User: This minibinder covers a patch of strands and adjoining loops on a PqqD family protein from the Terrabacteria group.

Target: MIASKTVYKFANNILKRFETGYDSGTYYLYNVTDDVLWAGNYSCKLLLDLLDGEKNTGELKEEFKNILQIDDINAINHSVDVILQELIQKGMIVEV

Starting binder: SKIARLLNILRYILRLVKGRGNPKAQEAMKRLLKKVMEADEDPEDLEEIKELAREFIRIIKNDIDEELAEEVKDILSEEFGEDIEVD

Modelled complex:
């Protein structure tokens, strides 16, 4: 669904907050323009911290796999595609 | 954490007011959410959050729906452990 060479960055006016607790933490994104509040887990935070407006989706997947130390590349690729598609739909990230 | 609980509650409240289109209420919710997203858990920030919550509830009561305002007030009062009084 998402092309490997596409580069994403956070849209304008996205507030970000990571909250810790008795789980691994919750990562909140608030799109101030559209009034959308999204919540993801710690893995989402690890992925989204890699967005620098220069890495393409293929590079993101490779780095994410390495951070999680998971051998199942198909599961990693699918998880990244699902997360990015949701954030695109909610206006949190845009194509560079 | 208290901020995480508050953000989860505000996600729910956003859904309750969805489709009730009122620019004044939308602006009040933006101010409240921005403050919670940026807040430290010190007493000064928590008091400002409560005041922004009162303003939001007041706008719902006056301009949208008194029953909805009461529901939002009850939810937020439970989280703060005190009644959030609005005029």
């Amino acid at each position: 669904m998402i092309a490997s060479k596409t580069v994403y960055k956070f849209a304008n006016n996205i507030l970000k907050r990571f909250e810790t607790g008795y789980d691994s933490g919750t990562y909140y994104l608030y799109n101030v323009t559209d009034d959308v509040l999204w919540a993801g887990n710690y893995s989402c935070k690890l992925l989204l911290d890699l967005l620098d407006g220069e890495k393409n989706t293929g590079e993101l997947k490779e780095e994410f796999k390495n951070i999680l130390q998971i051998d199942d590349i198909n599961a990693i690729n699918h998880s990244v595609d699902v997360i990015l598609q949701e954030l695109i739909q909610k206006g949190m990230i845009v194509e560079v | 954490s208290k901020i995480a609980r508050l953000l989860n509650i505000l996600r729910y409240i956003l859904r309750l007011v969805k489709g009730r289109g009122n620019p004044k209420a939308q602006e009040a919710m933006k101010r409240l959410l921005k403050k919670v997203m940026e807040a430290d858990e010190d007493p000064e920030d928590l008091e400002e959050i409560k005041e922004l919550a009162r303003e939001f509830i007041r706008i719902i009561k006056n301009d949208i729906d008194e029953e909805l305002a009461e529901e939002v007030k009850d939810i937020l009062s439970e989280e703060f452990g005190e009644d959030i009084e609005v005029d």

How does the binder sit on that surface?

Reply: All structures and outcomes here are computed, not measured. Two binder helices lie across the patch. The first meets target Y28, L37 and A39, while the second covers target L15, Y30 and V32. Charged target residues border these greasy side chains: R17 and E19 near the binder's N-terminus, and D35 beside binder K30. Each step makes replacements in the template, meaning the best design so far.

User: What does L33V do?

Reply: L33V is expected to enhance affinity, and it becomes the template. On the second helix, valine rests against target Y30 just as leucine does. The new contacts are on the first helix, where binder R11 reaches target Y28 and binder L14 reaches target L37. The shorter side chain may let the helices settle more snugly onto the strands.

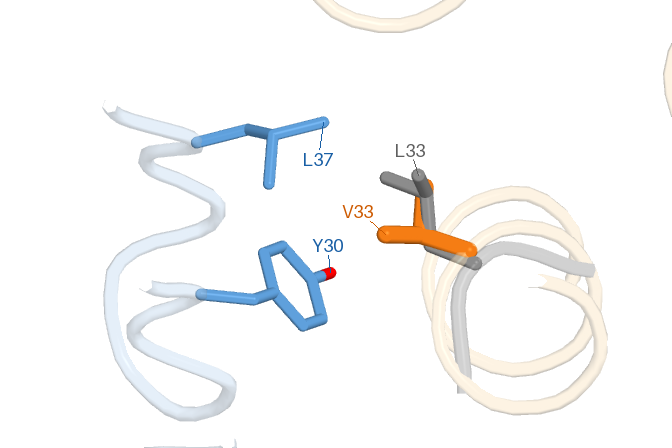
L33V beside target Y30 and L37, with the old side chain gray, the new one orange and target residues blue. These views use one predicted model apiece and draw its polar contacts as dashes; the text goes by what most predictions agree on, which may be fewer bonds.

User: What about L7E/M29Y?

Reply: Computed binding goes down sharply, and the variant cannot be placed reliably on the target. In the template, binder L7 lies against target Y28, while binder M29 only grazes target Y30. Burying a charge against an aromatic ring is plausibly costly, but the bulky tyrosine could contribute too.

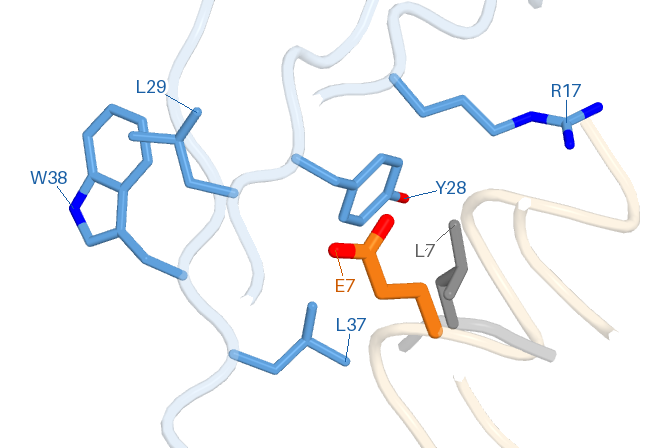
L7E overlaid on the template's pose, with target R17, Y28, L29, L37 and W38.

User: And L7A/K30N?

Reply: This pair is a large predicted loss, with no dependable binding geometry. Alanine offers target Y28 much less surface than leucine. Asparagine lacks the charge with which binder K30, on the second helix, pairs with target D35. Either replacement, or both, could be responsible.

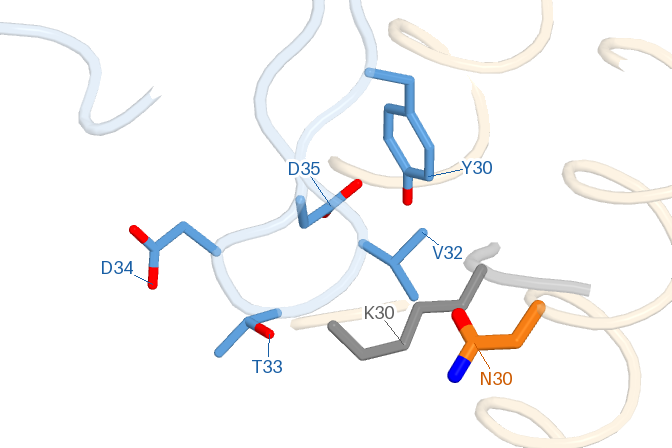
K30N with target Y30, V32, T33, D34 and D35.

User: How does Q26L fare?

Reply: It scores level with the template and is not kept. Either side chain at this second-helix position only brushes target D35. Nearby contacts are traded: binder K18 gains hydrogen bonds to the backbone of target D34 and D35, while binder K30 loses its bond to target T33 and binder L14 leaves target L37.

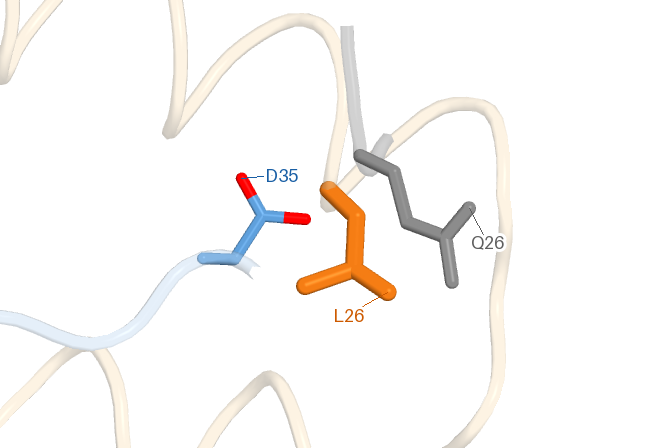
Q26L beside target D35.

User: What happens with K30N alone?

Reply: K30N is expected to reduce affinity. Lysine forms a salt bridge with target D35 and hydrogen bonds to the backbone of target V32 and T33. Asparagine bonds to target V32 and Y30 but gives up the other partners, suggesting that reach and positive charge matter here. The loss is milder than with L7A/K30N, so removing binder L7 appears to carry its own cost.

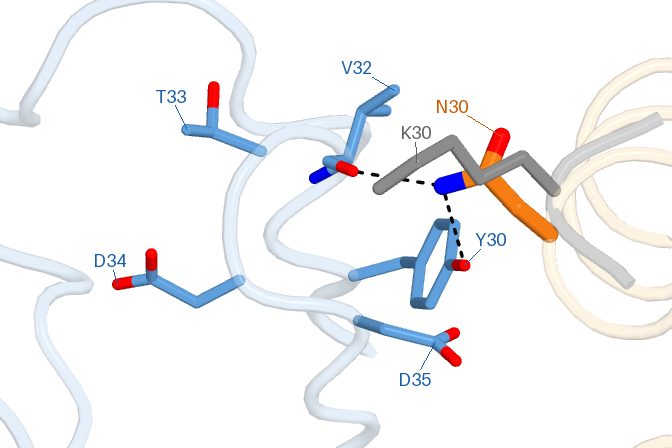
K30N alongside target Y30 and the stretch from V32 to D35.

User: What comes of K34V/M37W?

Reply: The variant scores far below the template. At the end of the second helix, binder M37 nestles among target L15, K16, R17, Y28 and Y30. Tryptophan keeps those neighbors and adds target L29 and L37. Valine, however, loses most of the contact that binder K34 makes with target L15, Y30 and V32. That loss or crowding by the large ring could explain the result, and the two cannot be separated here.

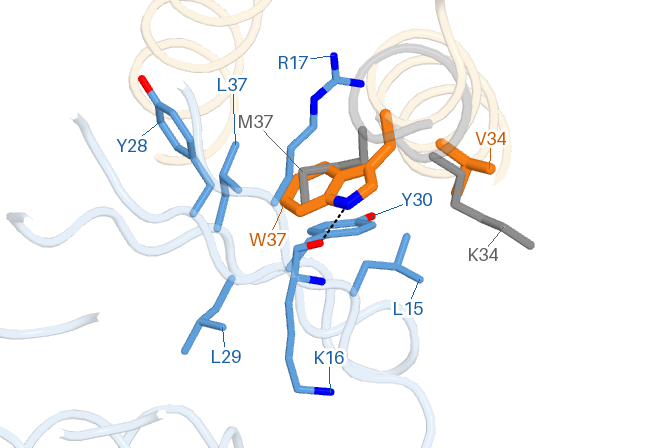
K34V/M37W among target L15, K16, R17, Y28, L29, Y30 and L37.

User: How about L7D/K30M?

Reply: Computed binding falls steeply, and no trustworthy pose emerges. Aspartate puts a short, charged group where leucine covers target Y28. Methionine has roughly lysine's length but cannot form its salt bridge with target D35. Both helices probably lose a foothold.

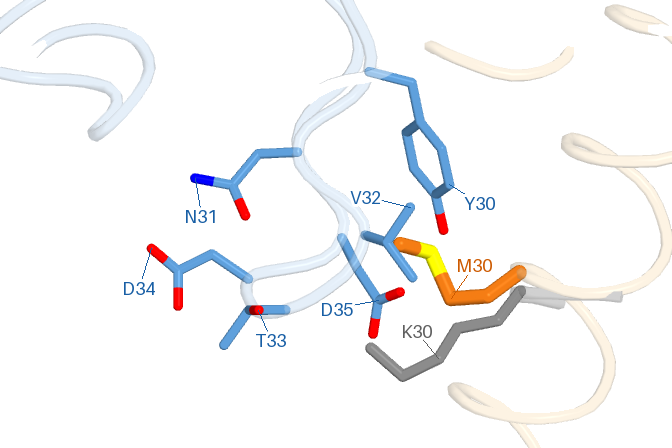
K30M superimposed on the template's pose, with target residues Y30 through D35.

User: What does R11W give?

Reply: It gives a predicted loss. From the first helix, binder R11 stretches across target Y28, L37 and A39. Tryptophan keeps the latter two and hydrogen bonds to the backbone of target L37, but no longer meets target Y28. A long, flexible side chain may follow this surface better than a rigid ring.

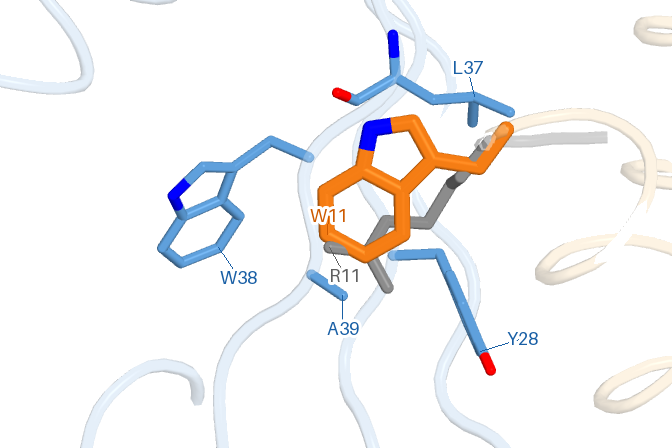
R11W with target Y28, L37, W38 and A39.

User: And Q26E/V33T?

Reply: Together they are expected to reduce affinity. Threonine still touches target Y30, and glutamate remains at the fringe of target D35. However, binder K30 loses its salt bridge and binder L14 parts from target L37. The added acid may distract the lysine, or threonine's hydroxyl may suit a greasy spot poorly.

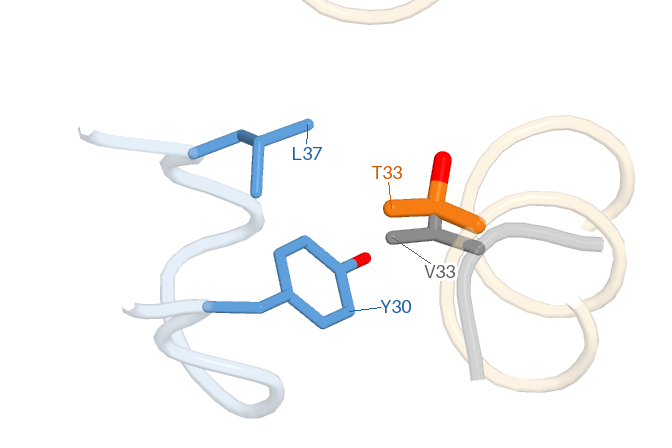
V33T beside target Y30 and L37.

User: What is the effect of N8D?

Reply: Computed binding is essentially unchanged, so the template stays. Aspartate at this first-helix position preserves the hydrogen bond to target Y28, though it loses some packing against that residue. Either side chain can accept a hydrogen bond from a tyrosine hydroxyl, which may explain the tolerance.

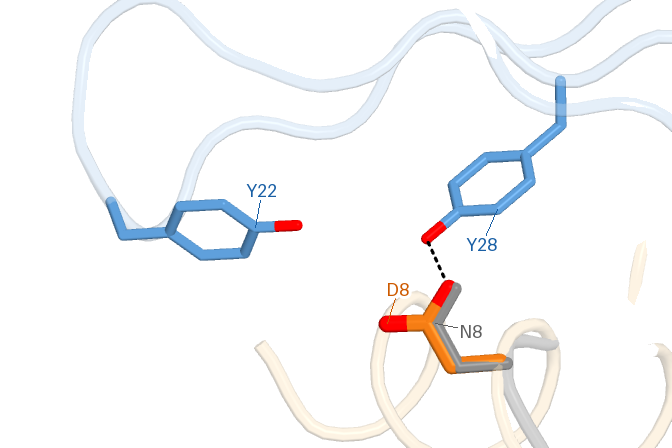
N8D with target Y22 and Y28.

User: How does L7Y compare?

Reply: L7Y scores far below the template. Tyrosine stays on target Y28, reaches target L37 and hydrogen bonds to the backbone of target L29 and W38. Yet the start of the helix loses its hold: binder I3 leaves target R17, and binder A4 loses its contact with target E19 and its hydrogen bond to target Y28. The larger ring seems to gain its contacts by displacing its neighbors.

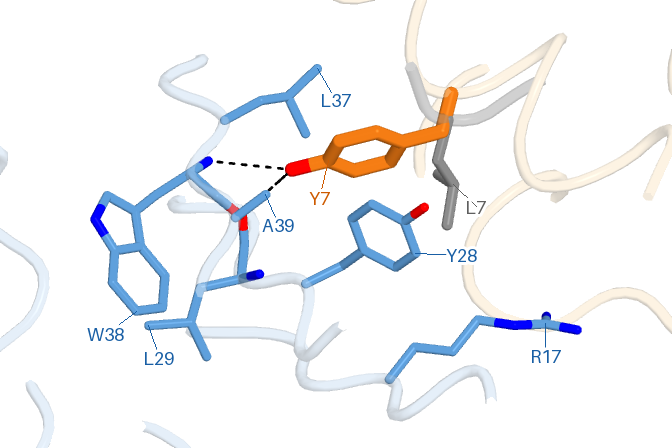
L7Y among target R17, Y28, L29, L37, W38 and A39.

User: What about R11L/M37V?

Reply: Computed binding goes down. Leucine touches target L37 and W38 but misses target Y28 and A39. Valine retains the backbone hydrogen bond to target R17, but of methionine's packing partners only target L15 remains. Binder K30 also loses its salt bridge. Both new side chains may be too short, though neither can be blamed individually.

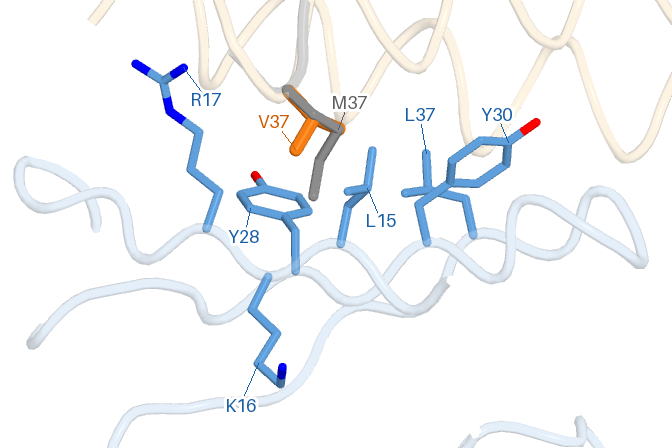
M37V with target L15, K16, R17, Y28, Y30 and L37.

User: And I3R?

Reply: Predicted affinity holds steady, and the replacement is not carried forward. Like isoleucine, arginine lies against target R17 and E19, but it brings a positive charge close to the former. A few contacts elsewhere disappear, including the backbone hydrogen bond from binder V36 to target R17. The contacts do not explain why this costs so little.

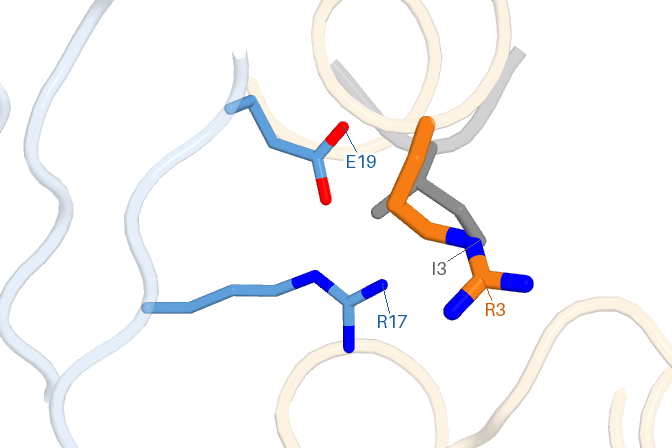
I3R beside target R17 and E19.

User: What does I9A/M29L do?

Reply: The pair brings a predicted gain and becomes the template, alongside L33V. Binder position 9 has no lasting target contact before or after, and leucine at 29 drops methionine's faint touch on target Y30. Binder K30 even loses its hydrogen bond to target T33, so the contacts do not account for the gain. Better packing within the binder is one possibility, and neither replacement can take sole credit.

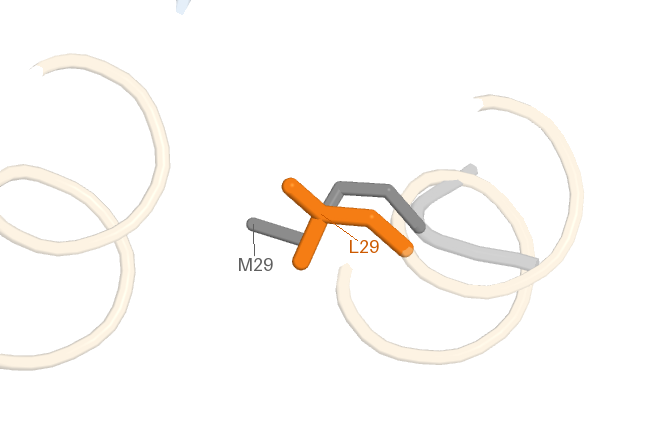
M29L, with no target residue near enough to be drawn.

User: How does N8D/K30R fare?

Reply: It scores about even with the new template, which stays. Aspartate keeps the hydrogen bond to target Y28. Arginine maintains the salt bridge with target D35 and the bond to the backbone of target V32, and also leans on target Y30. Although nearby packing shifts, both replacements appear to do the same polar jobs as before.

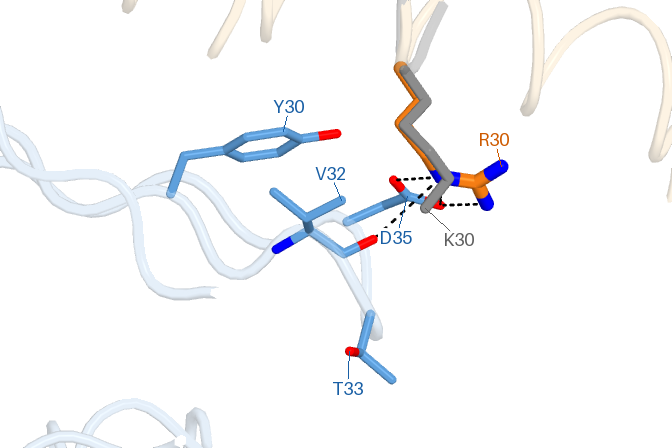
K30R with target Y30, V32, T33 and D35.

User: What about E38Q/D87N?

Reply: No real change in affinity is predicted, and neither is kept. Glutamine rests on target L15 as glutamate does, while binder position 87, at the C-terminus, makes no stable target contact either way. These negative charges seem to matter little to the interface.

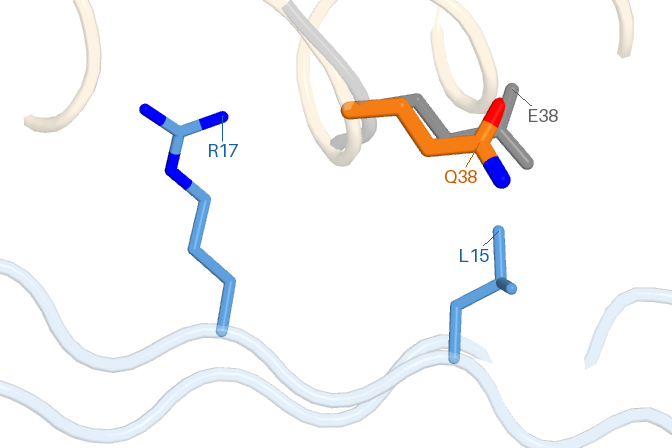
E38Q beside target L15 and R17.

User: And K30R by itself?

Reply: Computed binding stays about where it is, so lysine remains. Arginine reproduces its contacts with target V32 and its salt bridge with target D35. Set against the loss with asparagine, this suggests that the site suits a long, positive side chain of either kind.

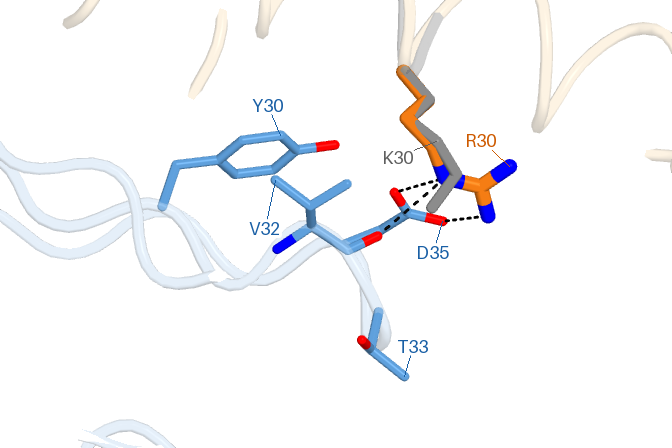
K30R alongside target Y30, V32, T33 and D35.

User: What happens with L10N?

Reply: L10N scores below the template. Both side chains at this first-helix position only skim target L37, but binder R11 loses its contact with target Y28. Asparagine is polar and favors helices less than leucine, so it may unsettle the helix that presents the arginine.

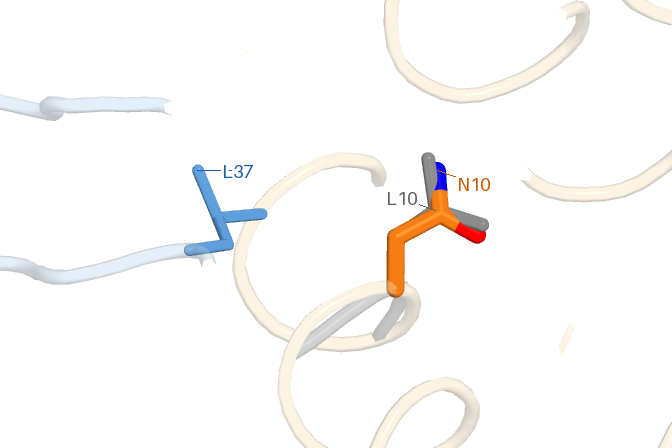
L10N beside target L37.

User: Which design comes out best overall?

Reply: The design carrying I9A/M29L/L33V does. It is expected to bind better than the starting design, and its interface is predicted with confidence.

Final binder: SKIARLLNALRYILRLVKGRGNPKAQEALKRLVKKVMEADEDPEDLEEIKELAREFIRIIKNDIDEELAEEVKDILSEEFGEDIEVD

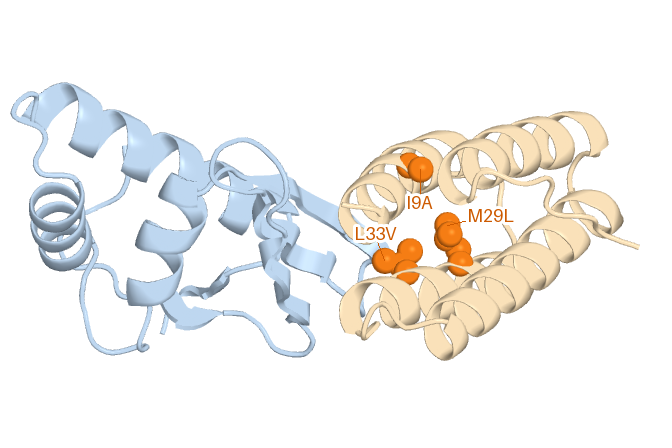
The whole final complex, with the target pale blue, the binder pale orange and side chains that differ from the start as orange spheres.

User: What does this target want from a binder?

Reply: The predictions favor well-fitted cover for target Y28, Y30 and L37, with a salt bridge at the edge. On the binder's first helix, that means leucine at 7, a hydrogen-bonding asparagine or aspartate at 8, and a long, flexible arginine at 11, supported by leucine at 10.

On the second helix, they favor lysine or arginine at 30 facing target D35, and a compact, nonpolar valine at 33. Binder K34 and M37 cover the area around target L15 and seem worth keeping, although that evidence comes only from paired replacements. Binder A9 and L29 are favored as a pair, while positions 3, 26 and 38 tolerate some variation.

The predictions argue against shrinking, charging or enlarging binder L7, removing the positive charge at 30, or placing asparagine at 10. They also caution against large aromatics at 7, 11 and possibly 37, where new contacts come with lower computed binding.